Researcher: What is the target, and where is its site?

Modeller: It is a stress responsive A/B barrel domain-containing protein, possibly just one domain of it. The site is mostly helical, with a charge-rich stretch beside a more hydrophobic patch. All structures and binding effects here are predictions; none come from measurements.

Researcher: The target sequence is: MITHIVFFKLMDRSSRNIEKARDVLLSMSGKIPQLRHLEVGVDVLRSERSYDLALVTKFDSLEDLQAYQAHPVHVDVTKYIASVIESAVAVDYESEI

The starting binder, an antibody Fv, is: VH: QVQLLESGAVLARPGTSVKISCKASGFTFTPRGMHWVKQRPGQGLEWIGGNDEDSDEPMYDPKFQGRVTITADTSTSTVFMELSSLRSEDTAVYYCARERRQSFQYWGQGTLVTVSS VL: DIQMTQSPSSLSASVGDRVTITCKASQDIILGLSWYQQKPEKAPKSLIYYGFLLRDGVPSRFSGSGSGTDYTLTISSLQPEDFATYYCLQSNSPPYTFGGGTKVEIK

Folding the sequences together gives this model.
């Protein structure tokens, strides 16, 4: 199983913009067959090095991750996210669960 | 549950002022997210002004420039709109609304203001 | 100011029809678009927020789509209770602006 994690920092880091980005990311729930797990967390520590949002996703394979990235629902969500983020960083790793 | 209850219908003469109210219940009241919307008879909706979800200071549509004042009384959970220098085109239903997630999720029942000579 | 062009201004339809209503903004509103239903002598009712997210309790035959400047409300199979006037609102930038409305009438 592949775990795909992305951290986002928004250009405008207000609570309302963080809430909006979270809701848009969560809208993928139940719409992409390859997406085995979807979690979106809002950072609560708010330290100097903190990002604003964490996306945690799981897939059966790297092939399924690529299918997710190309899925029309993900493409539309990514267009919005790209328009509101300052930066994103990602980690992809193999896990048993 | 969220409820917005507006004050009763008003009959006014041109050149006078009217002040209408919107009493909120079902949430911890602040003026943030409270707005006013106008609808003339048989016509569409028109935003007058209000507070966005992050601001204690109201904004106004320039079309009401200098004639509208939006205030609040947190002790009574009430928002007010005062419209001055009334004209016949001010005859309309006035709605209060509560903004959540960049949308007017909750609406008052509307207050009819009739301006006639 | 952001101008909202809503079309059509009215339409006639039968129960079971697919209905499509559009709103075009004069500039990008970044999903700051919501849809409302209004019946005669009633306050508007919120249907859709963030351009496509359905309010709780709104039937799934209603859907929103679009991004940027172009947004669409779709009713997949029109029901008798759906005959009403529909409005879009942009609330991305003040002054907030409504579309002109679309009256959906029984054919």
């Amino acid at each position: 199983m592949i775990t795909h994690i992305v951290f986002f920092k928004l250009m405008d880091r207000s609570s309302r913009n963080i809430e909006k980005a979270r809701d848009v990311l969560l809208s993928m729930s139940g719409k992409i067959p390859q997406l085995r797990h979807l979690e979106v967390g809002v950072d609560v520590l708010r330290s100097e090095r903190s990002y604003d949002l964490a996306l945690v996703t799981k897939f059966d394979s790297l092939e399924d991750l690529q299918a997710y990235q190309a899925h029309p629902v993900h493409v539309d969500v990514t267009k919005y996210i790209a328009s509101v983020i300052e930066s994103a960083v990602a980690v992809d790793y193999e896990s048993e669960i | 549950q969220v409820q917005l209850l507006e004050s009763g219908a008003v009959l006014a003469r041109p050149g006078t002022s009217v002040k209408i109210s919107c009493k909120a219940s079902g949430f911890t009241f602040t003026p943030r997210g409270m707005h006013w919307v106008k609808q003339r008879p048989g016509q569409g909706l028109e935003w007058i002004g209000g507070n966005d979800e992050d601001s204690d200071e109201p904004m106004y549509d320039p079309k009401f420039q200098g004639r509208v004042t939006i205030t609040a009384d947190t002790s009574t959970s009430t928002v007010f709109m005062e419209l001055s220098s009334l004209r016949s085109e001010d005859t309309a239903v006035y709605y209060c609304a509560r903004e959540r997630r960049q949308s007017f999720q909750y609406w008052g029942q509307g207050t009819l203001v009739t301006v006639s000579s | 100011d952001i101008q909202m062009t809503q079309s059509p201004s009215s339409l006639s339809a039968s129960v079971g029809d697919r209905v499509t209503i559009t709103c075009k903004a004069s500039q990008d509103i970044i999903l700051g678009l919501s849809w409302y239903q209004q019946k005669p002598e009633k306050a508007p009712k919120s249907l859709i927020y963030y351009g496509f997210l359905l309010r709780d309790g709104v039937p799934s035959r209603f859907s929103g789509s679009g991004s940027g400047t172009d947004y669409t409300l779709t009713i997949s199979s029109l029901q008798p209770e759906d005959f009403a006037t529909y409005y879009c609102l942009q609330s991305n930038s003040p002054p907030y602006t409504f579309g002109g409305g679309t009256k959906v009438e029984i054919k």

How do they meet?

Modeller: I call the binder's heavy and light chains HC and LC, each numbered sequentially; unprefixed residues are the target's. HC D52 forms a salt bridge with R16, and HC D54 rests against it. HC R100 pairs with E19, HC R101 with E19 and D23, and HC Q102 hydrogen-bonds to K20. The LC loops cover K20, D23, V24, S27 and Y80.

Researcher: Is the LC Y50R mutant, in CDR-L2, a tighter or looser binder?

Modeller: Far looser, by prediction. The tyrosine lies against K20 and D23, and with arginine no reliable pose emerges. Arginine could pair with D23, but it may miss the ring's packing and bring positive charge too near K20.

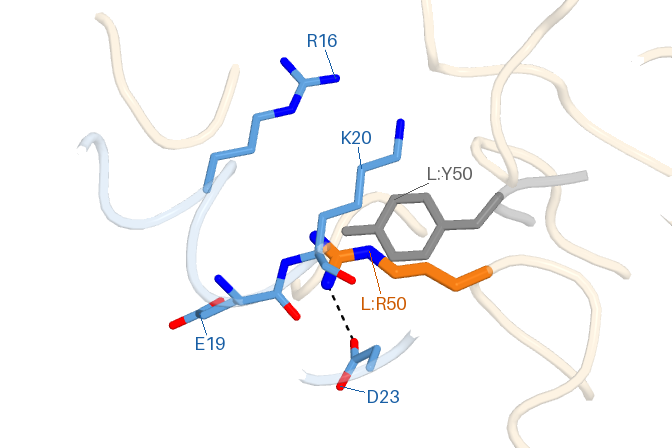
LC Y50R near target R16, E19, K20 and D23, with the old side chain gray, the new one orange and target residues blue. The close-ups each come from a single predicted structure, whose polar contacts are dashed; the description keeps to bonds found in a majority of the models.

Researcher: Does HC D54N, in CDR-H2, strengthen the hold?

Modeller: No, predicted binding gets much weaker, and the complex becomes uncertain. Asparagine keeps aspartate's size but loses its charge, suggesting that an acid beside R16 matters even without a direct salt bridge.

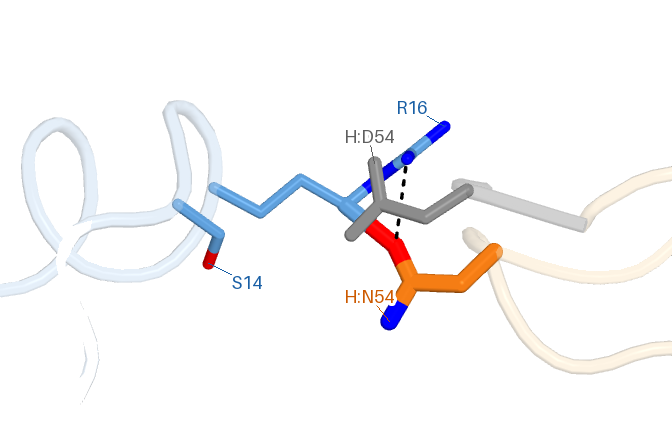
HC D54N with target S14 and R16.

Researcher: Does HC D52L, in the same loop, improve binding?

Modeller: No, computed binding declines sharply. Leucine cannot replace the salt bridge to R16, which may be why the model finds no convincing arrangement.

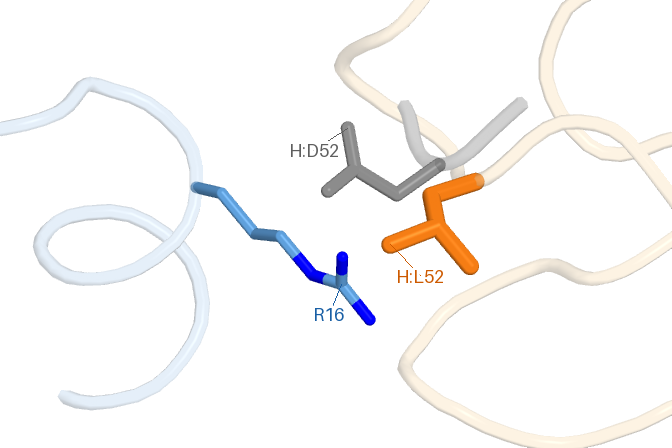
HC D52L beside target R16.

Researcher: Would the binder do better or worse after LC Y50L?

Modeller: Much worse, the model suggests, with no dependable pose. Leucine is hydrophobic but lacks tyrosine's flat face and hydroxyl, so hydrophobicity alone seems insufficient against K20 and D23.

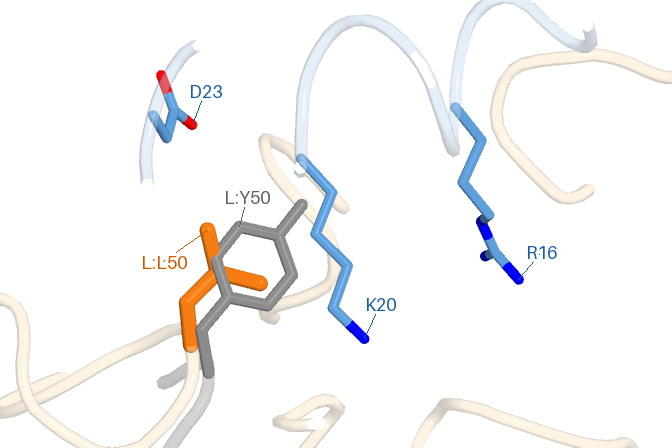
LC Y50L with target R16, K20 and D23.

Researcher: Should I expect LC F52A, in CDR-L2, to leave binding intact or change it?

Modeller: Leave it about intact, as modelled. Phenylalanine covers V24 and S27, whereas alanine only grazes K31. However, LC L31 and LC Y50 now reach V24, and LC L53 reaches S27, apparently compensating. The starting design remains the running best.

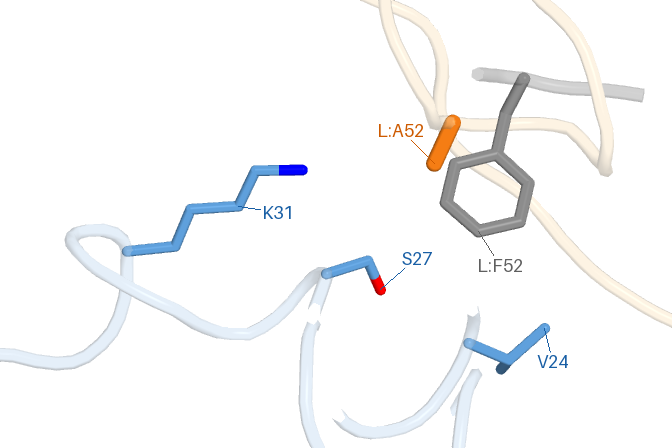
LC F52A with target V24, S27 and K31.

Researcher: Does the HC D54Q mutant show enhanced affinity?

Modeller: No, predicted affinity is greatly diminished, and its placement is unreliable. Glutamine is neutral and longer than aspartate, again consistent with R16 favoring a nearby acid.

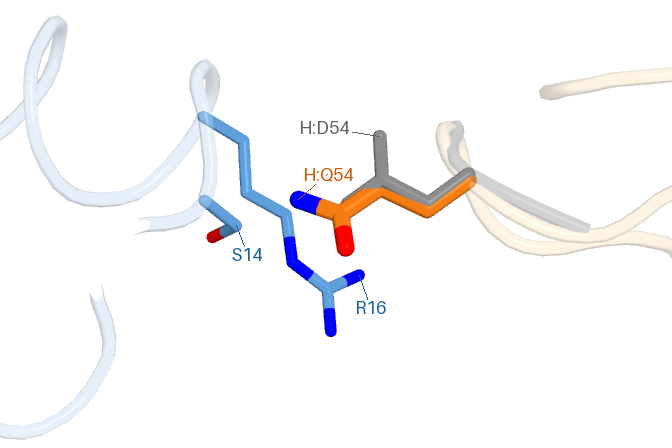
HC D54Q laid onto the earlier design's pose, with target S14 and R16.

Researcher: Is HC R101K, in CDR-H3, tighter or looser than the running best?

Modeller: Tighter, by prediction. Lysine keeps both salt bridges, to E19 and D23, though it loses arginine's packing on E19 and sits near the like-charged R22. Its smaller tip may suit the acidic pair, but the contacts don't explain the gain. This mutant becomes the running best.

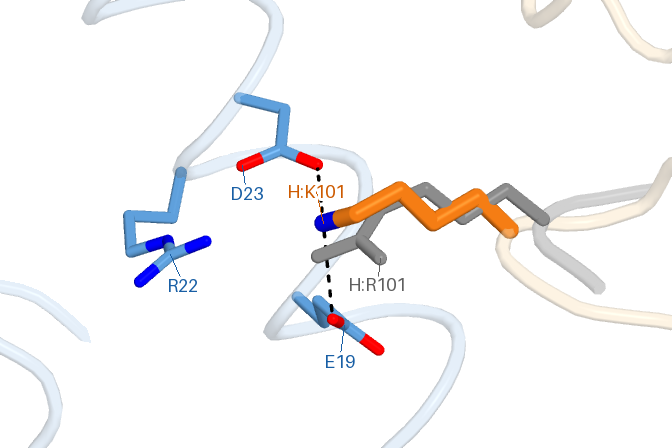
HC R101K with target E19, R22 and D23.

Researcher: Does LC Y50D strengthen the hold?

Modeller: No, modelled binding weakens greatly, leaving no trustworthy pose. Aspartate might attract K20, but it also faces D23 and removes the ring, the likely common problem at this position.

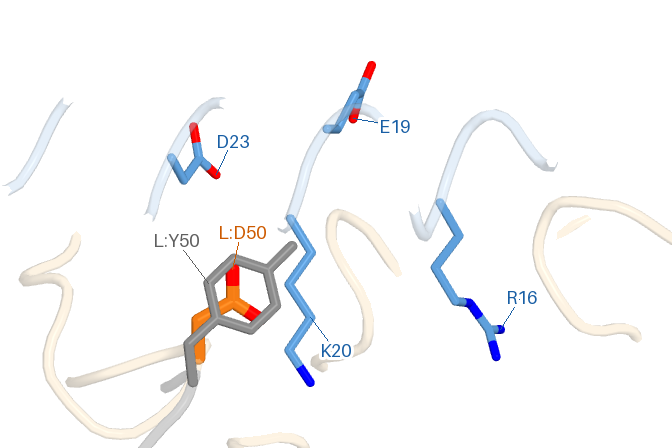
LC Y50D with target R16, E19, K20 and D23.

Researcher: Does LC Y96G, in CDR-L3, improve binding?

Modeller: No, predicted binding declines. The tyrosine only brushes R16, and glycine makes no lasting target contact. The salt bridge from HC D52 to R16 also disappears, so the ring may help position R16 or the surrounding loops.

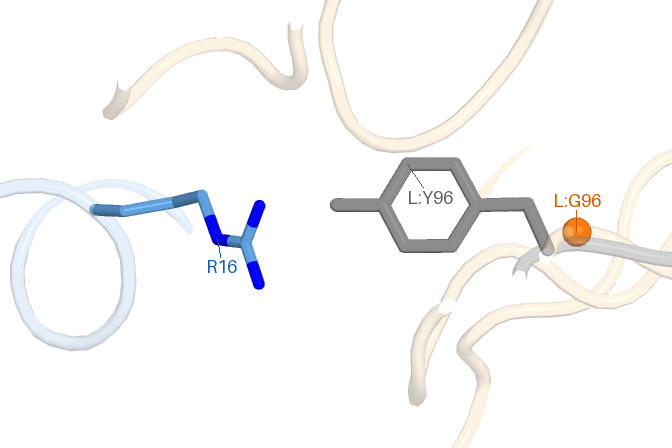
LC Y96G near target R16.

Researcher: Would binding be better or worse after LC Y50P?

Modeller: Far worse in the model, which cannot place the binder with confidence. Proline offers no aromatic face to K20 and D23, and it may also distort the loop's backbone.

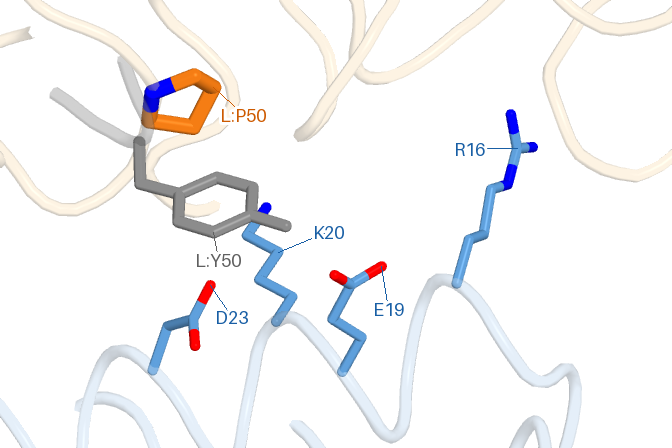
LC Y50P laid onto the earlier design's pose, with target R16, E19, K20 and D23.

Researcher: Should HC D54H leave binding intact or change it?

Modeller: Change it, much for the worse, by prediction. No clear pose survives. Histidine is bulkier and, like both amides, offers R16 no negative charge.

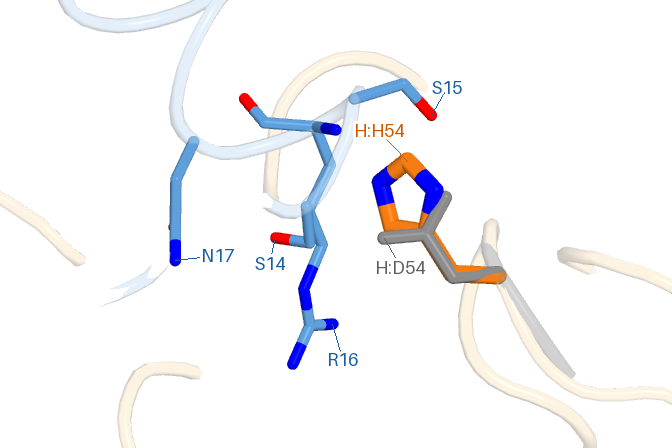
HC D54H laid onto the earlier design's pose, with target S14, S15, R16 and N17.

Researcher: Does LC G32R, in CDR-L1, enhance affinity?

Modeller: No, computed affinity is much diminished, with no settled complex. Glycine makes only glancing contact with K20. Arginine probably crowds that space while setting one positive charge against another.

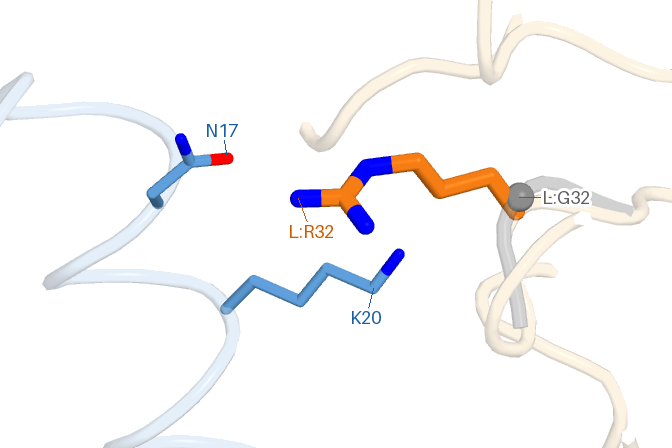
LC G32R laid onto the earlier design's pose, with target N17 and K20.

Researcher: Is the HC K101W mutant tighter or looser?

Modeller: Predicted to be far looser, without a credible pose. Tryptophan cannot form lysine's salt bridges to E19 and D23, and its bulk may not fit.

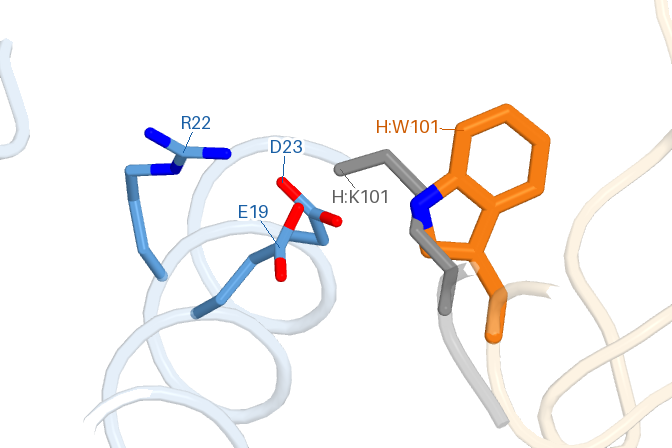
HC K101W with target E19, R22 and D23.

Researcher: Do HC K101R and HC Q102E, together in CDR-H3, strengthen the hold?

Modeller: No, predicted binding gets weaker. Glutamate trades glutamine's hydrogen bond to K20 for packing and a salt bridge. But the restored arginine pairs only with D23, and HC D52 loses its bridge to R16. Arginine already fared worse than lysine, so the decline can't be pinned on glutamate.

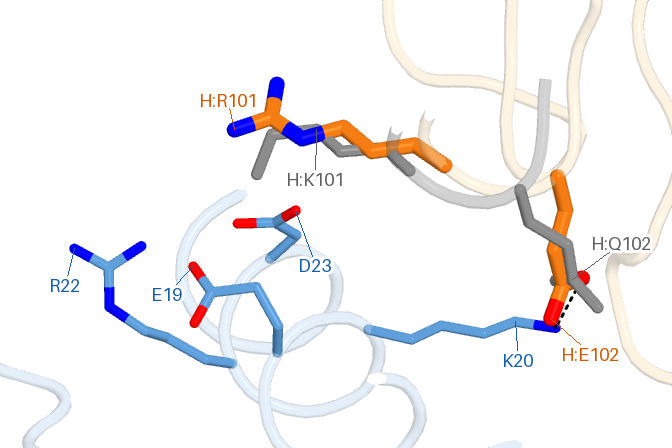
HC K101R and HC Q102E with target E19, K20, R22 and D23.

Researcher: Does HC D54L with LC I30E, in CDR-L1, improve binding?

Modeller: No, modelled binding falls steeply and the pose is unresolved. The first mutation removes the acid by R16. The second puts charge where isoleucine leans on Y80 while making a backbone hydrogen bond with K20. The other HC D54 mutants suggest the first could suffice, so this says little about LC I30E.

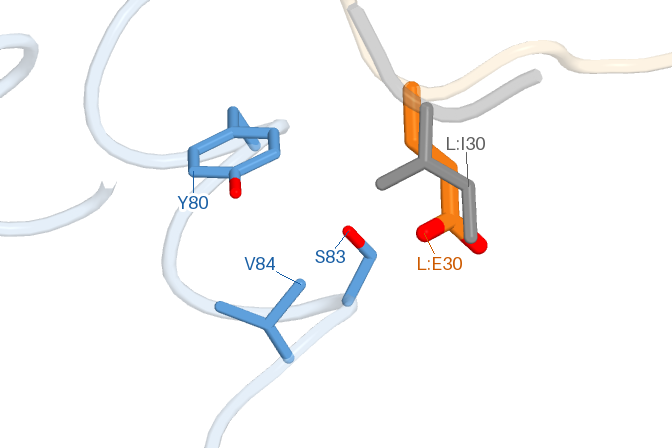
LC I30E with target Y80, S83 and V84.

Researcher: Would binding be better or worse after LC I30Y plus LC L53F, in CDR-L2?

Modeller: Far better, by prediction. LC Y30 keeps the backbone hydrogen bond with K20 and shifts its packing from Y80 to S83 and V84. LC F53 extends leucine's contact with D23 to V24 and S27, while LC F52 lets go of V24. HC D54 gains a hydrogen bond to the R16 backbone, and HC Q102 now packs against R16 and hydrogen-bonds to N17. The larger rings plausibly cover the helices better, though neither can be credited alone. Both join HC K101 in the running best.

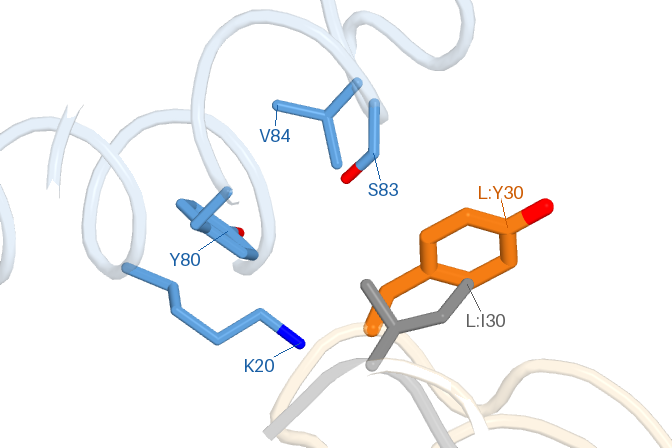
LC I30Y with target K20, Y80, S83 and V84.

Researcher: Should HC Q102F leave binding intact or change it?

Modeller: Change it for the better, as computed. Glutamine packs against R16 and K20 and hydrogen-bonds to N17 and K20. Phenylalanine gives up those bonds but packs against all three, and LC Y50 gains a hydrogen bond to D23. The long carbon stems of arginine and lysine probably make good surfaces for a ring. This mutation is kept.

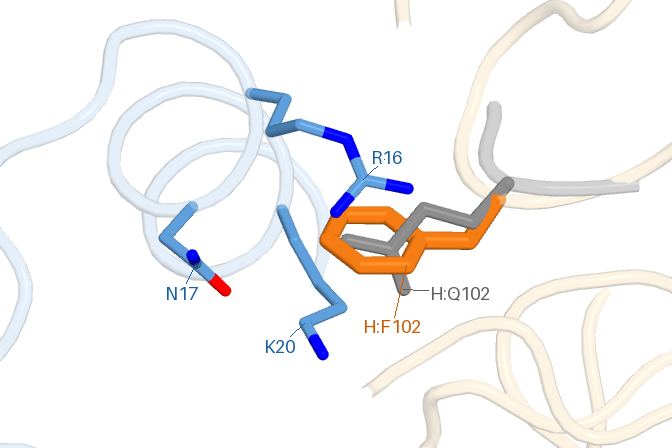
HC Q102F with target R16, N17 and K20.

Researcher: Which design is best overall?

Modeller: The one carrying HC R101K, HC Q102F, LC I30Y and LC L53F. It is predicted to bind far better than the start, with a confidently modelled interface.

Its sequence is: VH: QVQLLESGAVLARPGTSVKISCKASGFTFTPRGMHWVKQRPGQGLEWIGGNDEDSDEPMYDPKFQGRVTITADTSTSTVFMELSSLRSEDTAVYYCARERKFSFQYWGQGTLVTVSS VL: DIQMTQSPSSLSASVGDRVTITCKASQDIYLGLSWYQQKPEKAPKSLIYYGFFLRDGVPSRFSGSGSGTDYTLTISSLQPEDFATYYCLQSNSPPYTFGGGTKVEIK

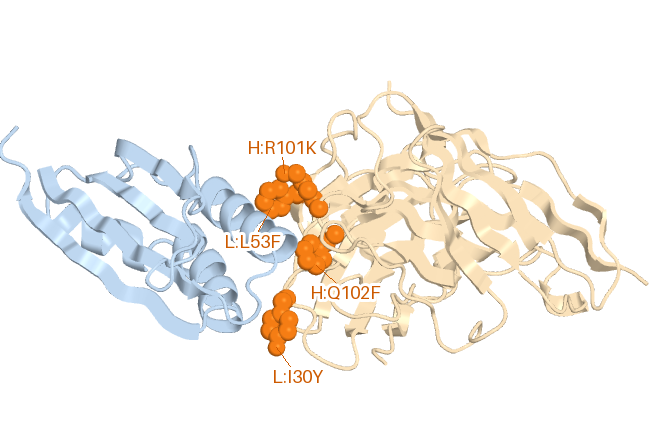
The whole final complex, target pale blue and binder pale orange, with side chains that differ from the start as orange spheres.

Researcher: What does this target want from a binder?

Modeller: The predictions favor acids and hydrogen-bond partners around R16. In the final design, HC E99 supplies the salt bridge, HC D52 packs against R16, and HC D54, LC S91 and LC Y96 hydrogen-bond to it. E19 and D23 suit a positive charge at HC 101, preferably lysine.

Elsewhere they favor aromatic rings: HC F102 across R16, N17 and K20, and LC Y50 against K20 and D23. As a pair, LC Y30 on S83 and V84 and LC F53 on D23, V24 and S27 are favored too. The ring of LC F52 appears dispensable.

They argue against neutral replacements for HC D52 or HC D54, stripping the ring from LC Y50 or LC Y96, tryptophan at HC 101, and a bulky positive side chain at LC 32.